# Designing a minibinder for a gammaproteobacterial N-acetyltransferase

Our target is an N-acetyltransferase from Gammaproteobacteria.

Target sequence: MSKNSNIKLISASIDDELLLVELMKKYHLYDGIEMTDEDRLAALRPLLSSSEKGNVWIICLGSKQIGYIATCNCYSIEFRGIEVWIDEFYIDEQCRGQGFGSEILEKVKSFLKSQGAAIVHLEVDENNPKAVSLYKKSGFEFRERFVMMSHSLK

Starting binder: SKEEIEERFQEVLRGFSIEEVMEFQETIEKLLKKFPGKEEELYEIVIELRKKYKNPRTIIEILKSLLK

Computed backbone of the complex, before any changes:
């Protein structure tokens, strides 16, 4: 189990916002998301201030912060309870391919189960076979009948 | 509920590992069951422990000792 791992997920607070912005910049650059640092802070602060909205965990390998995972809560009639979205999940490139992703996902699933969450969702680029493989091995399944549709309200 | 405990104790849980958060919540739930009606007293104890101790493990172990 986790006895051979130095991975810890640490509950983030407002005191961590600058660290988190730096990690978010790496993720957003990698993923092509355009956002200013001011926008990152503005988006992050409400999530750090209310566990009802979700959680942010700093991923640590020993004493080194190597990433983060952010989750967001929603209530679902279909699932008869709280449904959770993994909104952002980032690990420094140097730390990938070592099984850490699976370990992190197991810790998050265990936490969400203990909180009474009914289901956890994520979005994955189906043309990213490493990410798809990680999520499938971690028990995630495609919802074959459904695709996401969006309309901007800006 | 565990959501209510997390929200109420959010500032205390700053810097806890995910496992420590779960363990803290379980311990609080057991204490509330053992000492019904003592919610405010428990909250004050936890706040005072957080002022005195930085280490999440220390706080959790002290709270667990109250179950004995």
């Amino acid at each position: 189990m986790s006895k051979n791992s130095n991975i810890k997920l640490i509950s983030a607070s407002i005191d961590d916002e600058l660290l988190l912005v730096e990690l978010m910049k790496k993720y957003h650059l990698y993923d092509g998301i355009e956002m200013t640092d001011e926008d990152r802070l503005a988006a992050l602060r409400p999530l750090l201030s209310s566990s009802e909205k979700g959680n942010v965990w700093i991923i640590c390998l020993g004493s080194k912060q190597i990433g983060y995972i952010a989750t967001c809560n929603c209530y679902s009639i279909e699932f008869r309870g709280i449904e959770v979205w993994i909104d952002e999940f980032y690990i420094d490139e140097q730390c990938r391919g070592q099984g850490f992703g699976s370990e992190i996902l197991e810790k998050v699933k265990s936490f969400l189960k203990s909180q009474g969450a009914a289901i956890v969702h994520l979005e994955v680029d189906e043309n990213n076979p490493k990410a798809v493989s990680l999520y499938k091995k971690s028990g995630f399944e495609f919802r074959e009948r459904f695709v996401m549709m969006s309309h901007s309200l800006k | 509920s565990k959501e209510e405990i997390e929200e109420r104790f959010q500032e205390v849980l700053r810097g806890f590992s995910i496992e420590e958060v779960m363990e803290f919540q379980e311990t609080i739930e057991k204490l509330l069951k053992k000492f019904p009606g003592k919610e405010e007293e428990l909250y004050e104890i936890v706040i005072e422990l957080r002022k005195k101790y930085k280490n999440p493990r220390t706080i959790i172990e002290i709270l667990k000792s109250l179950l004995k």

Every structure and outcome here comes from computer prediction, with nothing measured at the bench.

## Round 1

We begin on the binder with Leu13→Ile + Ser17→Glu + Ile18→Phe + Val21→Leu. Leu13 and Ser17 only graze the target. Ile18, in helix 2, pairs backbones with target Leu9 and nestles among Leu9, Trp57, Lys107 and Phe111, while Val21 meets Trp57 and Phe111.

The variant ranks far worse than the start. It cannot be placed reliably on the target. Larger side chains may crowd that greasy patch, but we cannot single out an edit.

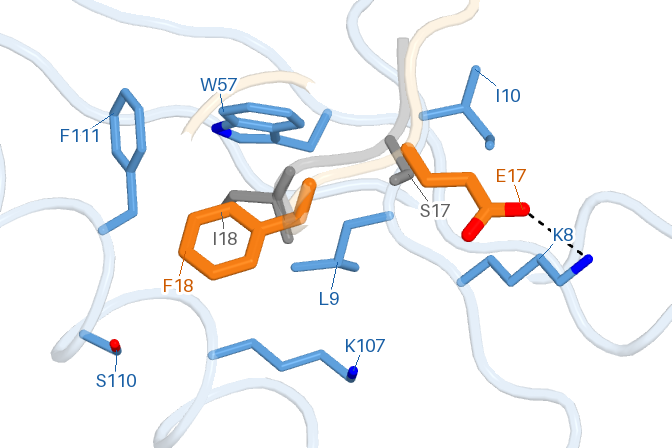
Ile18→Phe and Ser17→Glu near target Leu9, Trp57 and Phe111, with old side chains gray, new ones orange and target residues blue. These views use one predicted model apiece and draw its polar contacts as dashes; a bond that most other predictions lack is treated as absent in the text.

## Round 2

Next comes Glu7→Gln + Met22→Phe. Glu7, in helix 1, hydrogen-bonds to target Ser51 and Glu52 in a loop; Met22 lies against target Phe111 and Ser114.

The pair is computed to be unfavorable. Gln7 keeps only its backbone's bond to Ser51, and Phe22 loses Phe111. A carboxylate probably suits that loop better, and flexible methionine may fit where a ring cannot.

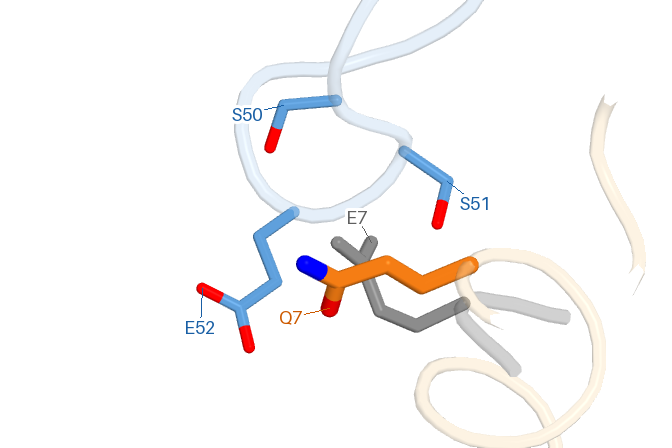
Glu7→Gln beside target Ser50, Ser51 and Glu52.

## Round 3

Now consider Glu6→Asp + Phe16→Ile. Glu6 touches target Ser51 and hydrogen-bonds to Asn55. Phe16, in the binder's loop, pairs backbones with target Ser11.

This is predicted to be deleterious. Ile16 keeps the pairing, but Asp6 loses Asn55, presumably because it is too short, and neighboring Glu7 loses hydrogen bonds too.

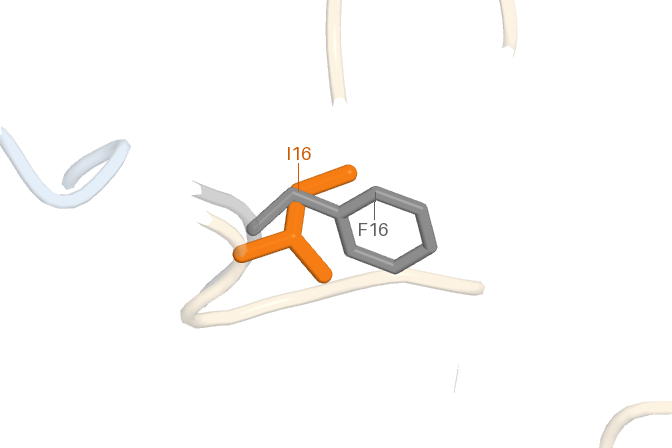
Phe16→Ile, with no target residue close enough to draw.

## Round 4

With Glu7→Arg + Val21→Ala, we change the acid bonded to target Ser51 and Glu52, and the valine against target Trp57 and Phe111.

The design ranks worse. Arg7 forms a salt bridge with Glu52, but the earlier hydrogen bonds go, and Ala21 hardly reaches the aromatic rings. Apparently a new charge pair does not repay these losses.

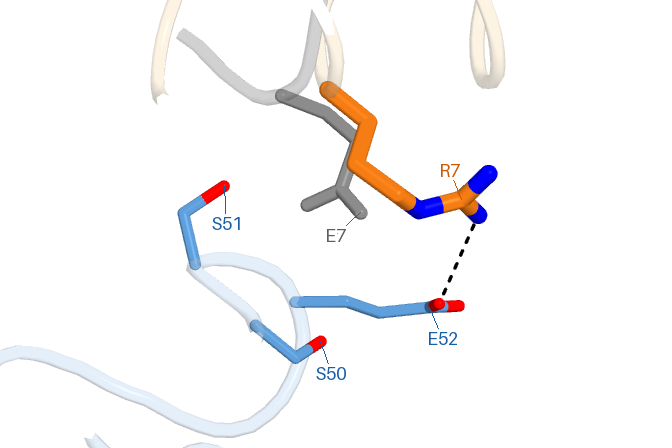
Glu7→Arg beside target Ser51 and Glu52.

## Round 5

Take Glu3→Gln + Ser17→Gly. Glu3 skims target Ile82 and Gln115; Ser17 skims target Leu9, Ile10 and Trp57.

The prediction is neutral, so we keep the starting design. Both replacements make only glancing contact, suggesting little was there to lose.

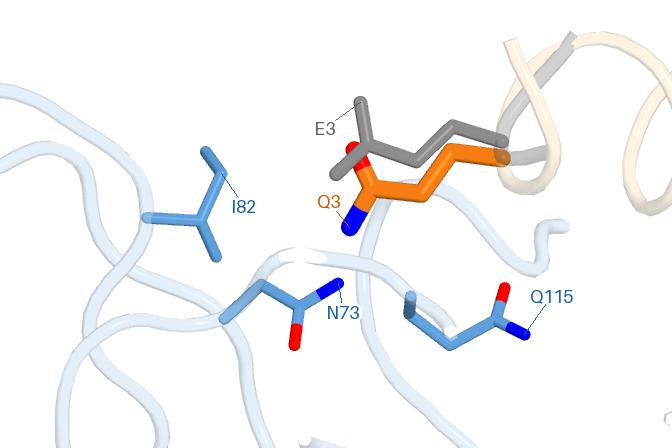
Glu3→Gln near target Asn73, Ile82 and Gln115.

## Round 6

Here we have Glu6→Ser + Gln10→His + Leu13→Tyr + Ile18→Lys. Glu6 bonds to target Asn55, and Gln10 to the backbone of target Leu48 and Ser49. Leu13 is peripheral, while Ile18 sits in the greasy patch.

By the score, this is far inferior. No dependable complex emerges. Burying lysine's charge near target Lys107 is a plausible cause, though the other edits may contribute.

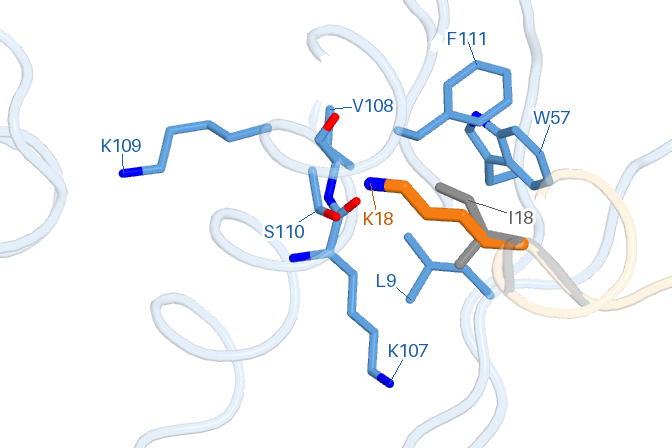
Ile18→Lys, laid onto the earlier pose, among target Leu9, Trp57, Lys107 and Phe111.

## Round 7

Glu3→Tyr + Ile18→Leu alters a light contact with target Ile82 and Gln115, along with the residue tucked between target Leu9, Trp57 and Phe111.

The result ranks worse. Yet Tyr3 now rests on Ile82 and Gln115, and Leu18 keeps all of isoleucine's partners. The contacts do not explain this one.

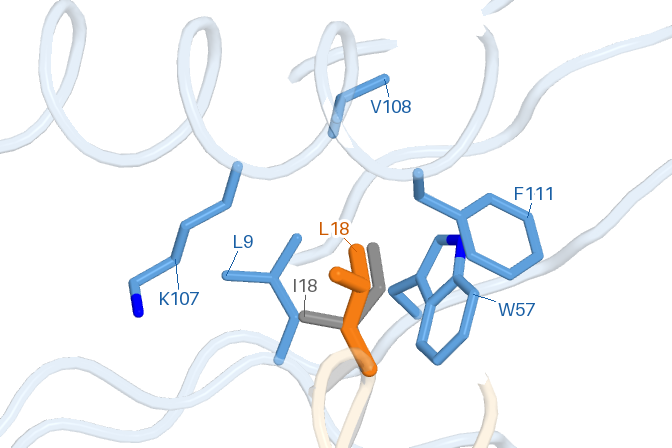
Ile18→Leu among target Leu9, Trp57, Val108 and Phe111.

## Round 8

We turn to Glu3→Leu + Phe16→Ala + Ser17→Thr + Gln25→Asn. Glu3 and Ser17 touch lightly, Phe16 pairs backbones with target Ser11, and Gln25 hydrogen-bonds to target Gln115.

The combination is predicted to be beneficial, and we carry it all forward. Leu3 settles against target Ile82 and Gln115, Ala16 keeps the pairing, and Thr17 stays peripheral. Asn25 lets go, while binder Glu6 gains a bond to Gln115, and Glu7 one to target Ser50. Nonpolar contact with Ile82 may help, but the credit belongs to the set.

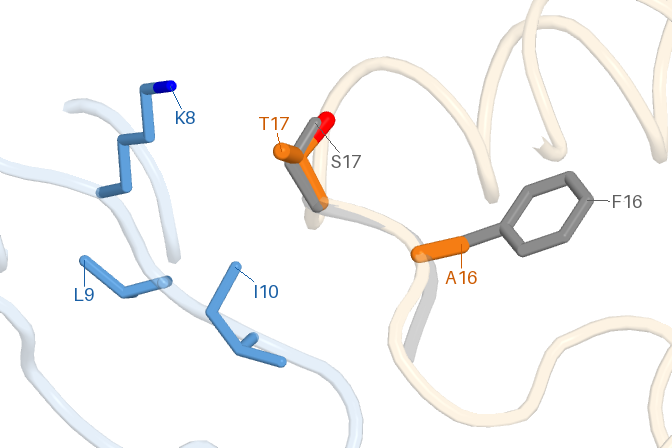
Phe16→Ala and Ser17→Thr near target Lys8, Leu9 and Ile10.

## Round 9

On that background comes Leu3→Gln + Gln10→Leu + Thr17→Trp + Glu19→Trp. Leu3 covers target Ile82, Gln10 bonds to the backbone of target Leu48 and Ser51, Thr17 skims the target's Lys8–Ile10 strand, and Glu19 forms a salt bridge with target Lys107.

This ranks far worse than the best design so far. Its placement is too uncertain to read contacts. Leucine's side chain cannot hydrogen-bond and tryptophan cannot form a salt bridge, so lost polar anchors may be responsible.

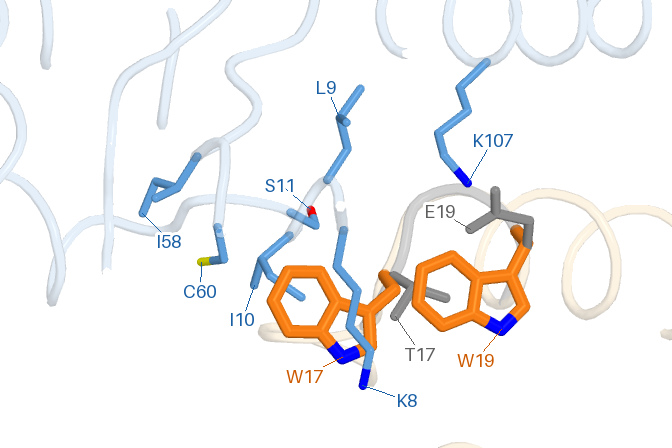
Thr17→Trp and Glu19→Trp, laid onto the earlier pose, near target Lys8, Ile10 and Lys107.

## Round 10

Now try Glu7→His + Leu13→Ala + Val21→Leu + Met22→Phe. Glu7 grips the target's Ser50–Glu52 loop, Leu13 brushes target Ser11, and Val21 and Met22 share target Phe111.

The set is computed to be unfavorable. Ala13 loses touch and Leu21 keeps its partners. His7 bonds only to Ser51, and Phe22 again loses Phe111, echoing the likely problems of round 2.

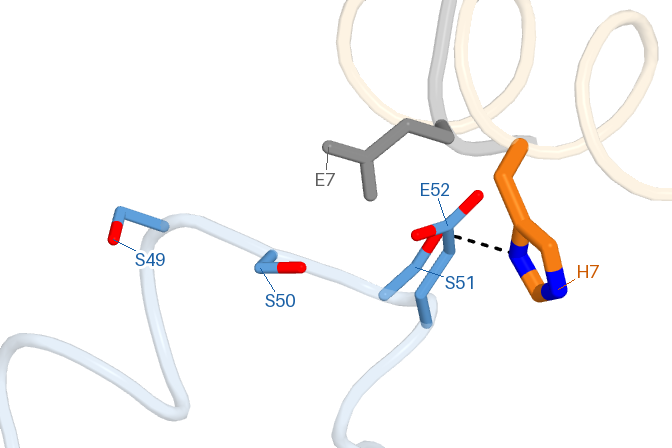
Glu7→His beside target Ser50, Ser51 and Glu52.

## Round 11

The edits are Leu3→Tyr + Glu6→Asn + Gly15→Phe + Val21→Phe. Leu3 meets target Ile82 and Gln115, Glu6 bonds to target Asn55 and Gln115, Gly15 pairs backbones with target Ser11, and Val21 meets target Trp57 and Phe111.

The predicted effect is strongly deleterious. Tyr3 trades Gln115 for Glu52 and Phe21 adds Ser11, but Asn6 loses its hydrogen bonds and Phe15 its pairing. The loop may need a backbone shape that glycine adopts most easily.

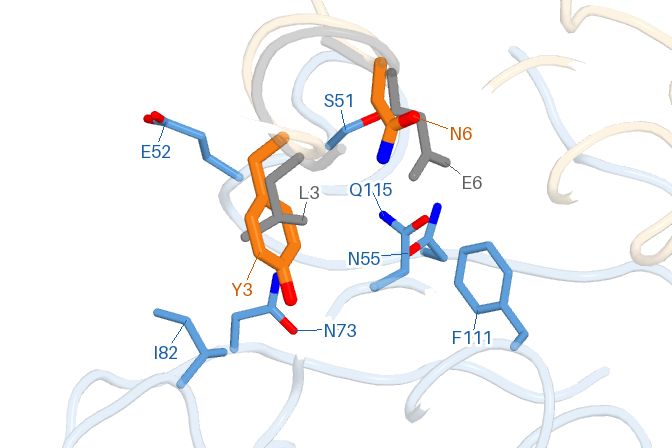
Leu3→Tyr and Glu6→Asn near target Asn55, Ile82 and Gln115.

## Round 12

Consider Glu6→Lys + Leu13→Asp + Arg14→Thr + Met22→Ile. Glu6 holds target Asn55 and Gln115, Leu13 is marginal, Arg14 forms a salt bridge with target Asp15, and Met22 contacts target Phe111 and Ser114.

This design is inferior by the score. Ile22 keeps its partners, but Lys6 switches to Ser114's backbone, and Asp13 and Thr14 make no lasting contact. The lost polar links are the likely cost.

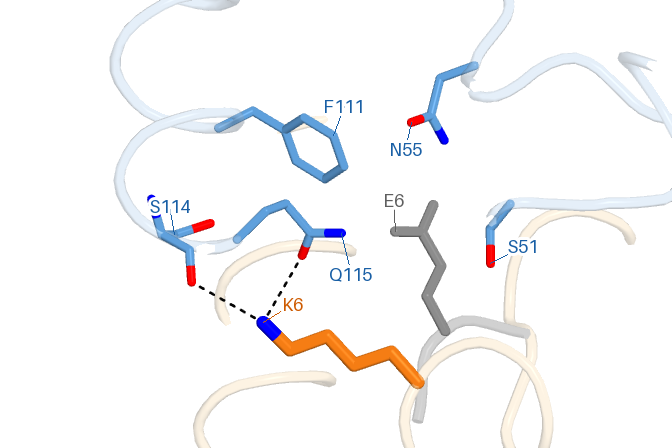
Glu6→Lys near target Asn55, Ser114 and Gln115.

## Round 13

Next is Leu3→Ile + Arg14→Lys. Leu3 rests on target Ile82 and Gln115; Arg14 lies against target Ser13 and pairs with Asp15.

The pair is computed to be favorable, and becomes the best design so far. Ile3 adds target Glu52, and Lys14 preserves the salt bridge. Binder Glu6 gains target Phe111, although Glu7 loses some bonding to target Ser51. A better fit with the charge retained may explain it; neither edit is tested alone.

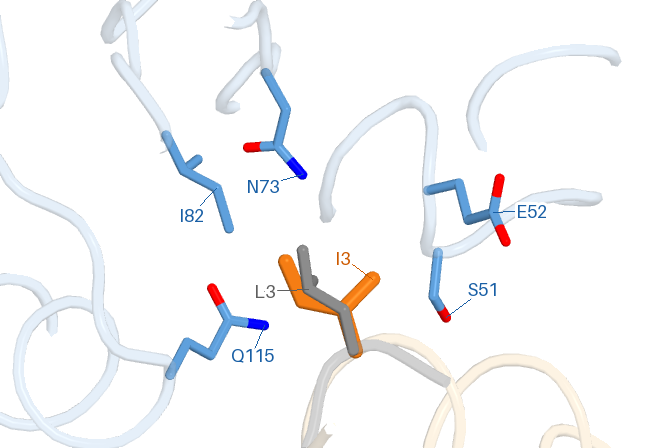
Leu3→Ile among target Glu52, Ile82 and Gln115.

## Round 14

Ile3→Tyr + Lys14→Thr revisits those positions, which contact target Glu52, Ile82 and Gln115, and target Ser13 and Asp15, respectively.

The variant ranks worse. Tyr3 loses Glu52, and Thr14 keeps only Ser13. Short, uncharged threonine cannot make the salt bridge, which probably contributes.

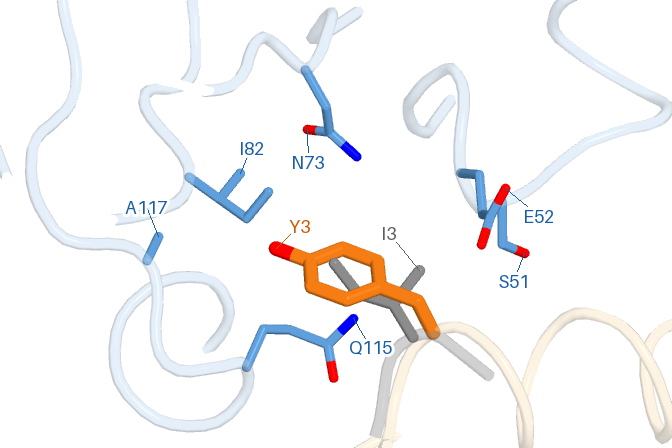
Ile3→Tyr near target Glu52, Ile82 and Gln115.

## Round 15

We move to Gln10→Asn + Glu11→Gln + Ala16→Phe + Thr17→Glu. Gln10 bonds to target Leu48's backbone, Glu11 has no regular partner, Ala16 pairs with target Ser11, and Thr17 skims the strand around target Lys8.

The computed effect is neutral, and we keep none of them. Asn10 bonds to target Ser51 instead, Gln11 stays free, and Phe16 retains the pairing. Glu17 gains a salt bridge with Lys8 while binder Lys14 loses its own, so gains and losses may cancel.

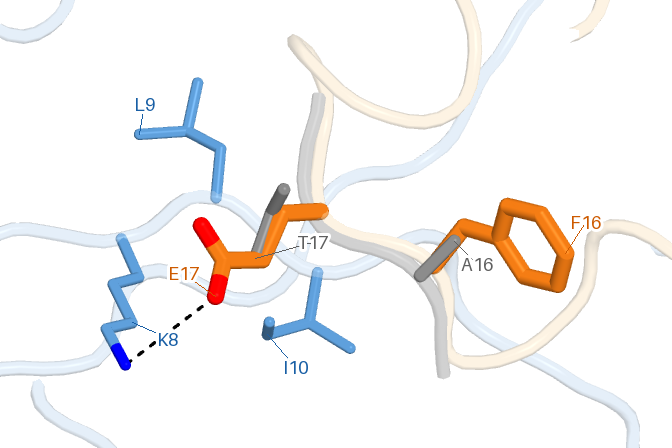
Thr17→Glu and Ala16→Phe near target Lys8, Leu9 and Ile10.

## Round 16

Here is Glu7→Thr + Lys14→Arg + Thr17→Leu + Glu19→Arg. Glu7 holds the target's Ser50–Glu52 loop, Thr17 touches lightly, and Lys14 and Glu19 pair with target Asp15 and Lys107, respectively.

This is computed to be highly unfavorable. The binder's position becomes uncertain. Arginine at 14 was tolerated earlier, so likelier causes are repulsion between Arg19 and Lys107, and the loss of Glu7.

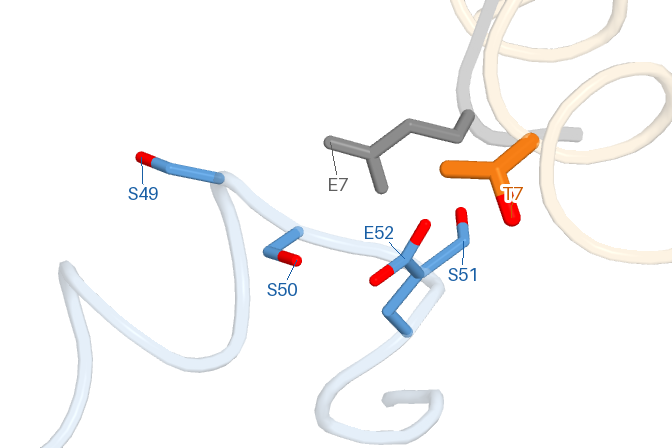
Glu7→Thr, laid onto the earlier pose, beside target Ser50, Ser51 and Glu52.

## Round 17

In Ala16→Trp + Glu29→Ala, the alanine pairs backbones with target Ser11, and the glutamate has no persistent target contact.

The variant ranks about the same and is not kept. Trp16 preserves the pairing and Ala29 stays clear. Position 16 seems to work through its backbone, leaving room for very different side chains.

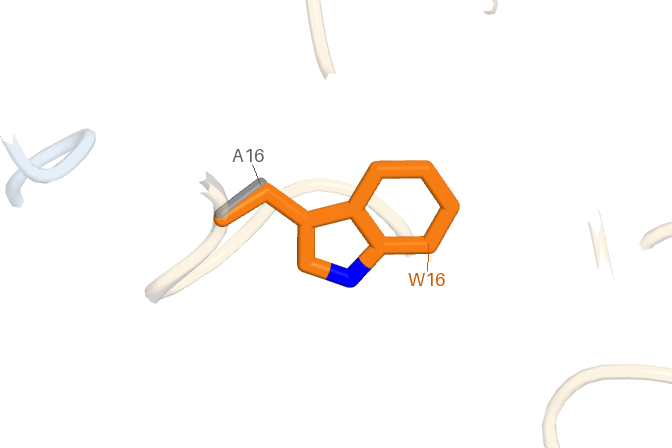
Ala16→Trp, with no target residue near enough to show.

## Round 18

Now take Glu6→Ala + Gln10→Glu + Leu13→Tyr + Gly15→Ala. Glu6 bonds to target Asn55 and Gln115, and Gln10 to target Leu48's backbone. Leu13 brushes target Ser11, with which Gly15 pairs.

The changes are predicted to be deleterious. Every replacement makes only faint contact. Glutamate lacks glutamine's hydrogen-bond donor, and even alanine at 15 accompanies loss of the pairing, so missing hydrogen bonds probably matter.

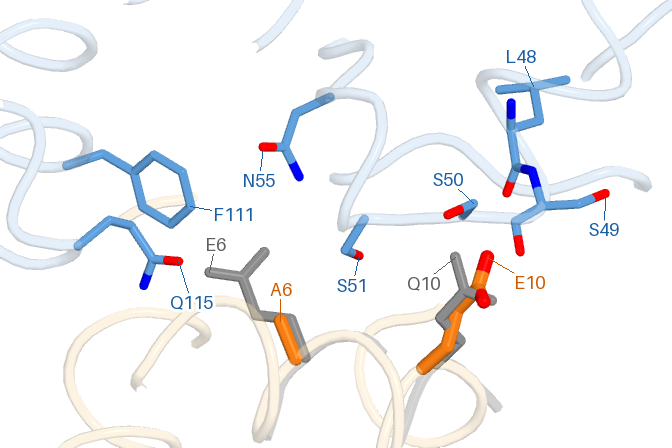
Gln10→Glu and Glu6→Ala near target Leu48, Asn55 and Gln115.

## Round 19

Consider Lys2→Ser + Ile18→Tyr + Glu19→Asp + Val21→Trp. Lys2 bonds to target Ser114's backbone, Glu19 pairs with target Lys107, and Ile18 and Val21 cover target Trp57 and Phe111.

The variant is far inferior by the score. No trustworthy arrangement is found. Large rings may overfill the patch, while the shortened polar residues may miss their partners.

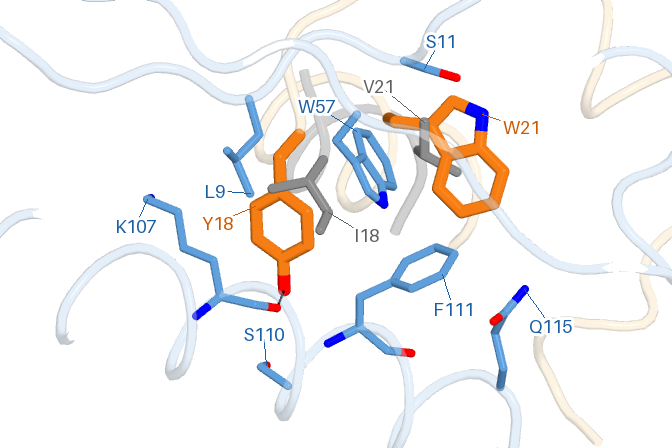
Ile18→Tyr and Val21→Trp, laid onto the earlier pose, near target Leu9, Trp57 and Phe111.

## What this target wants

The best design overall comes from round 13. It carries Glu3→Ile + Arg14→Lys + Phe16→Ala + Ser17→Thr + Gln25→Asn, ranks better than the start, and has a confidently predicted interface.

Final binder: SKIEIEERFQEVLKGATIEEVMEFNETIEKLLKKFPGKEEELYEIVIELRKKYKNPRTIIEILKSLLK

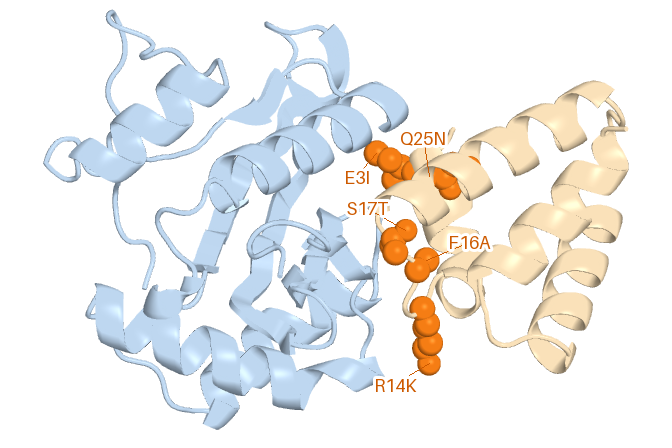
The final complex, with the target pale blue, the binder pale orange and side chains that differ from the start as orange spheres.

Since edits always came in groups, preferences at single positions remain inferences. On helix 2, the predictions favor moderately sized nonpolar side chains: Ile18 and Val21 against target Trp57 and Phe111, and Met22 beside Phe111 and Ser114. Glu19 complements target Lys107.

On helix 1, they favor an aliphatic residue at 3 against target Ile82, with polar side chains nearby: Lys2 for target Ser114, Glu6 for Asn55 and Gln115, Glu7 for the Ser50–Glu52 loop, and Gln10 for Leu48's backbone.

In the binder's loop, they favor a positive charge at 14 facing target Asp15, and glycine at 15 to pair with target Ser11. Positions 16 and 17 look more permissive.

They argue against aromatic rings at 3, 15, 18, 21 and 22, a charge at 18, and shortening or reversing the acids at 6, 7 and 19.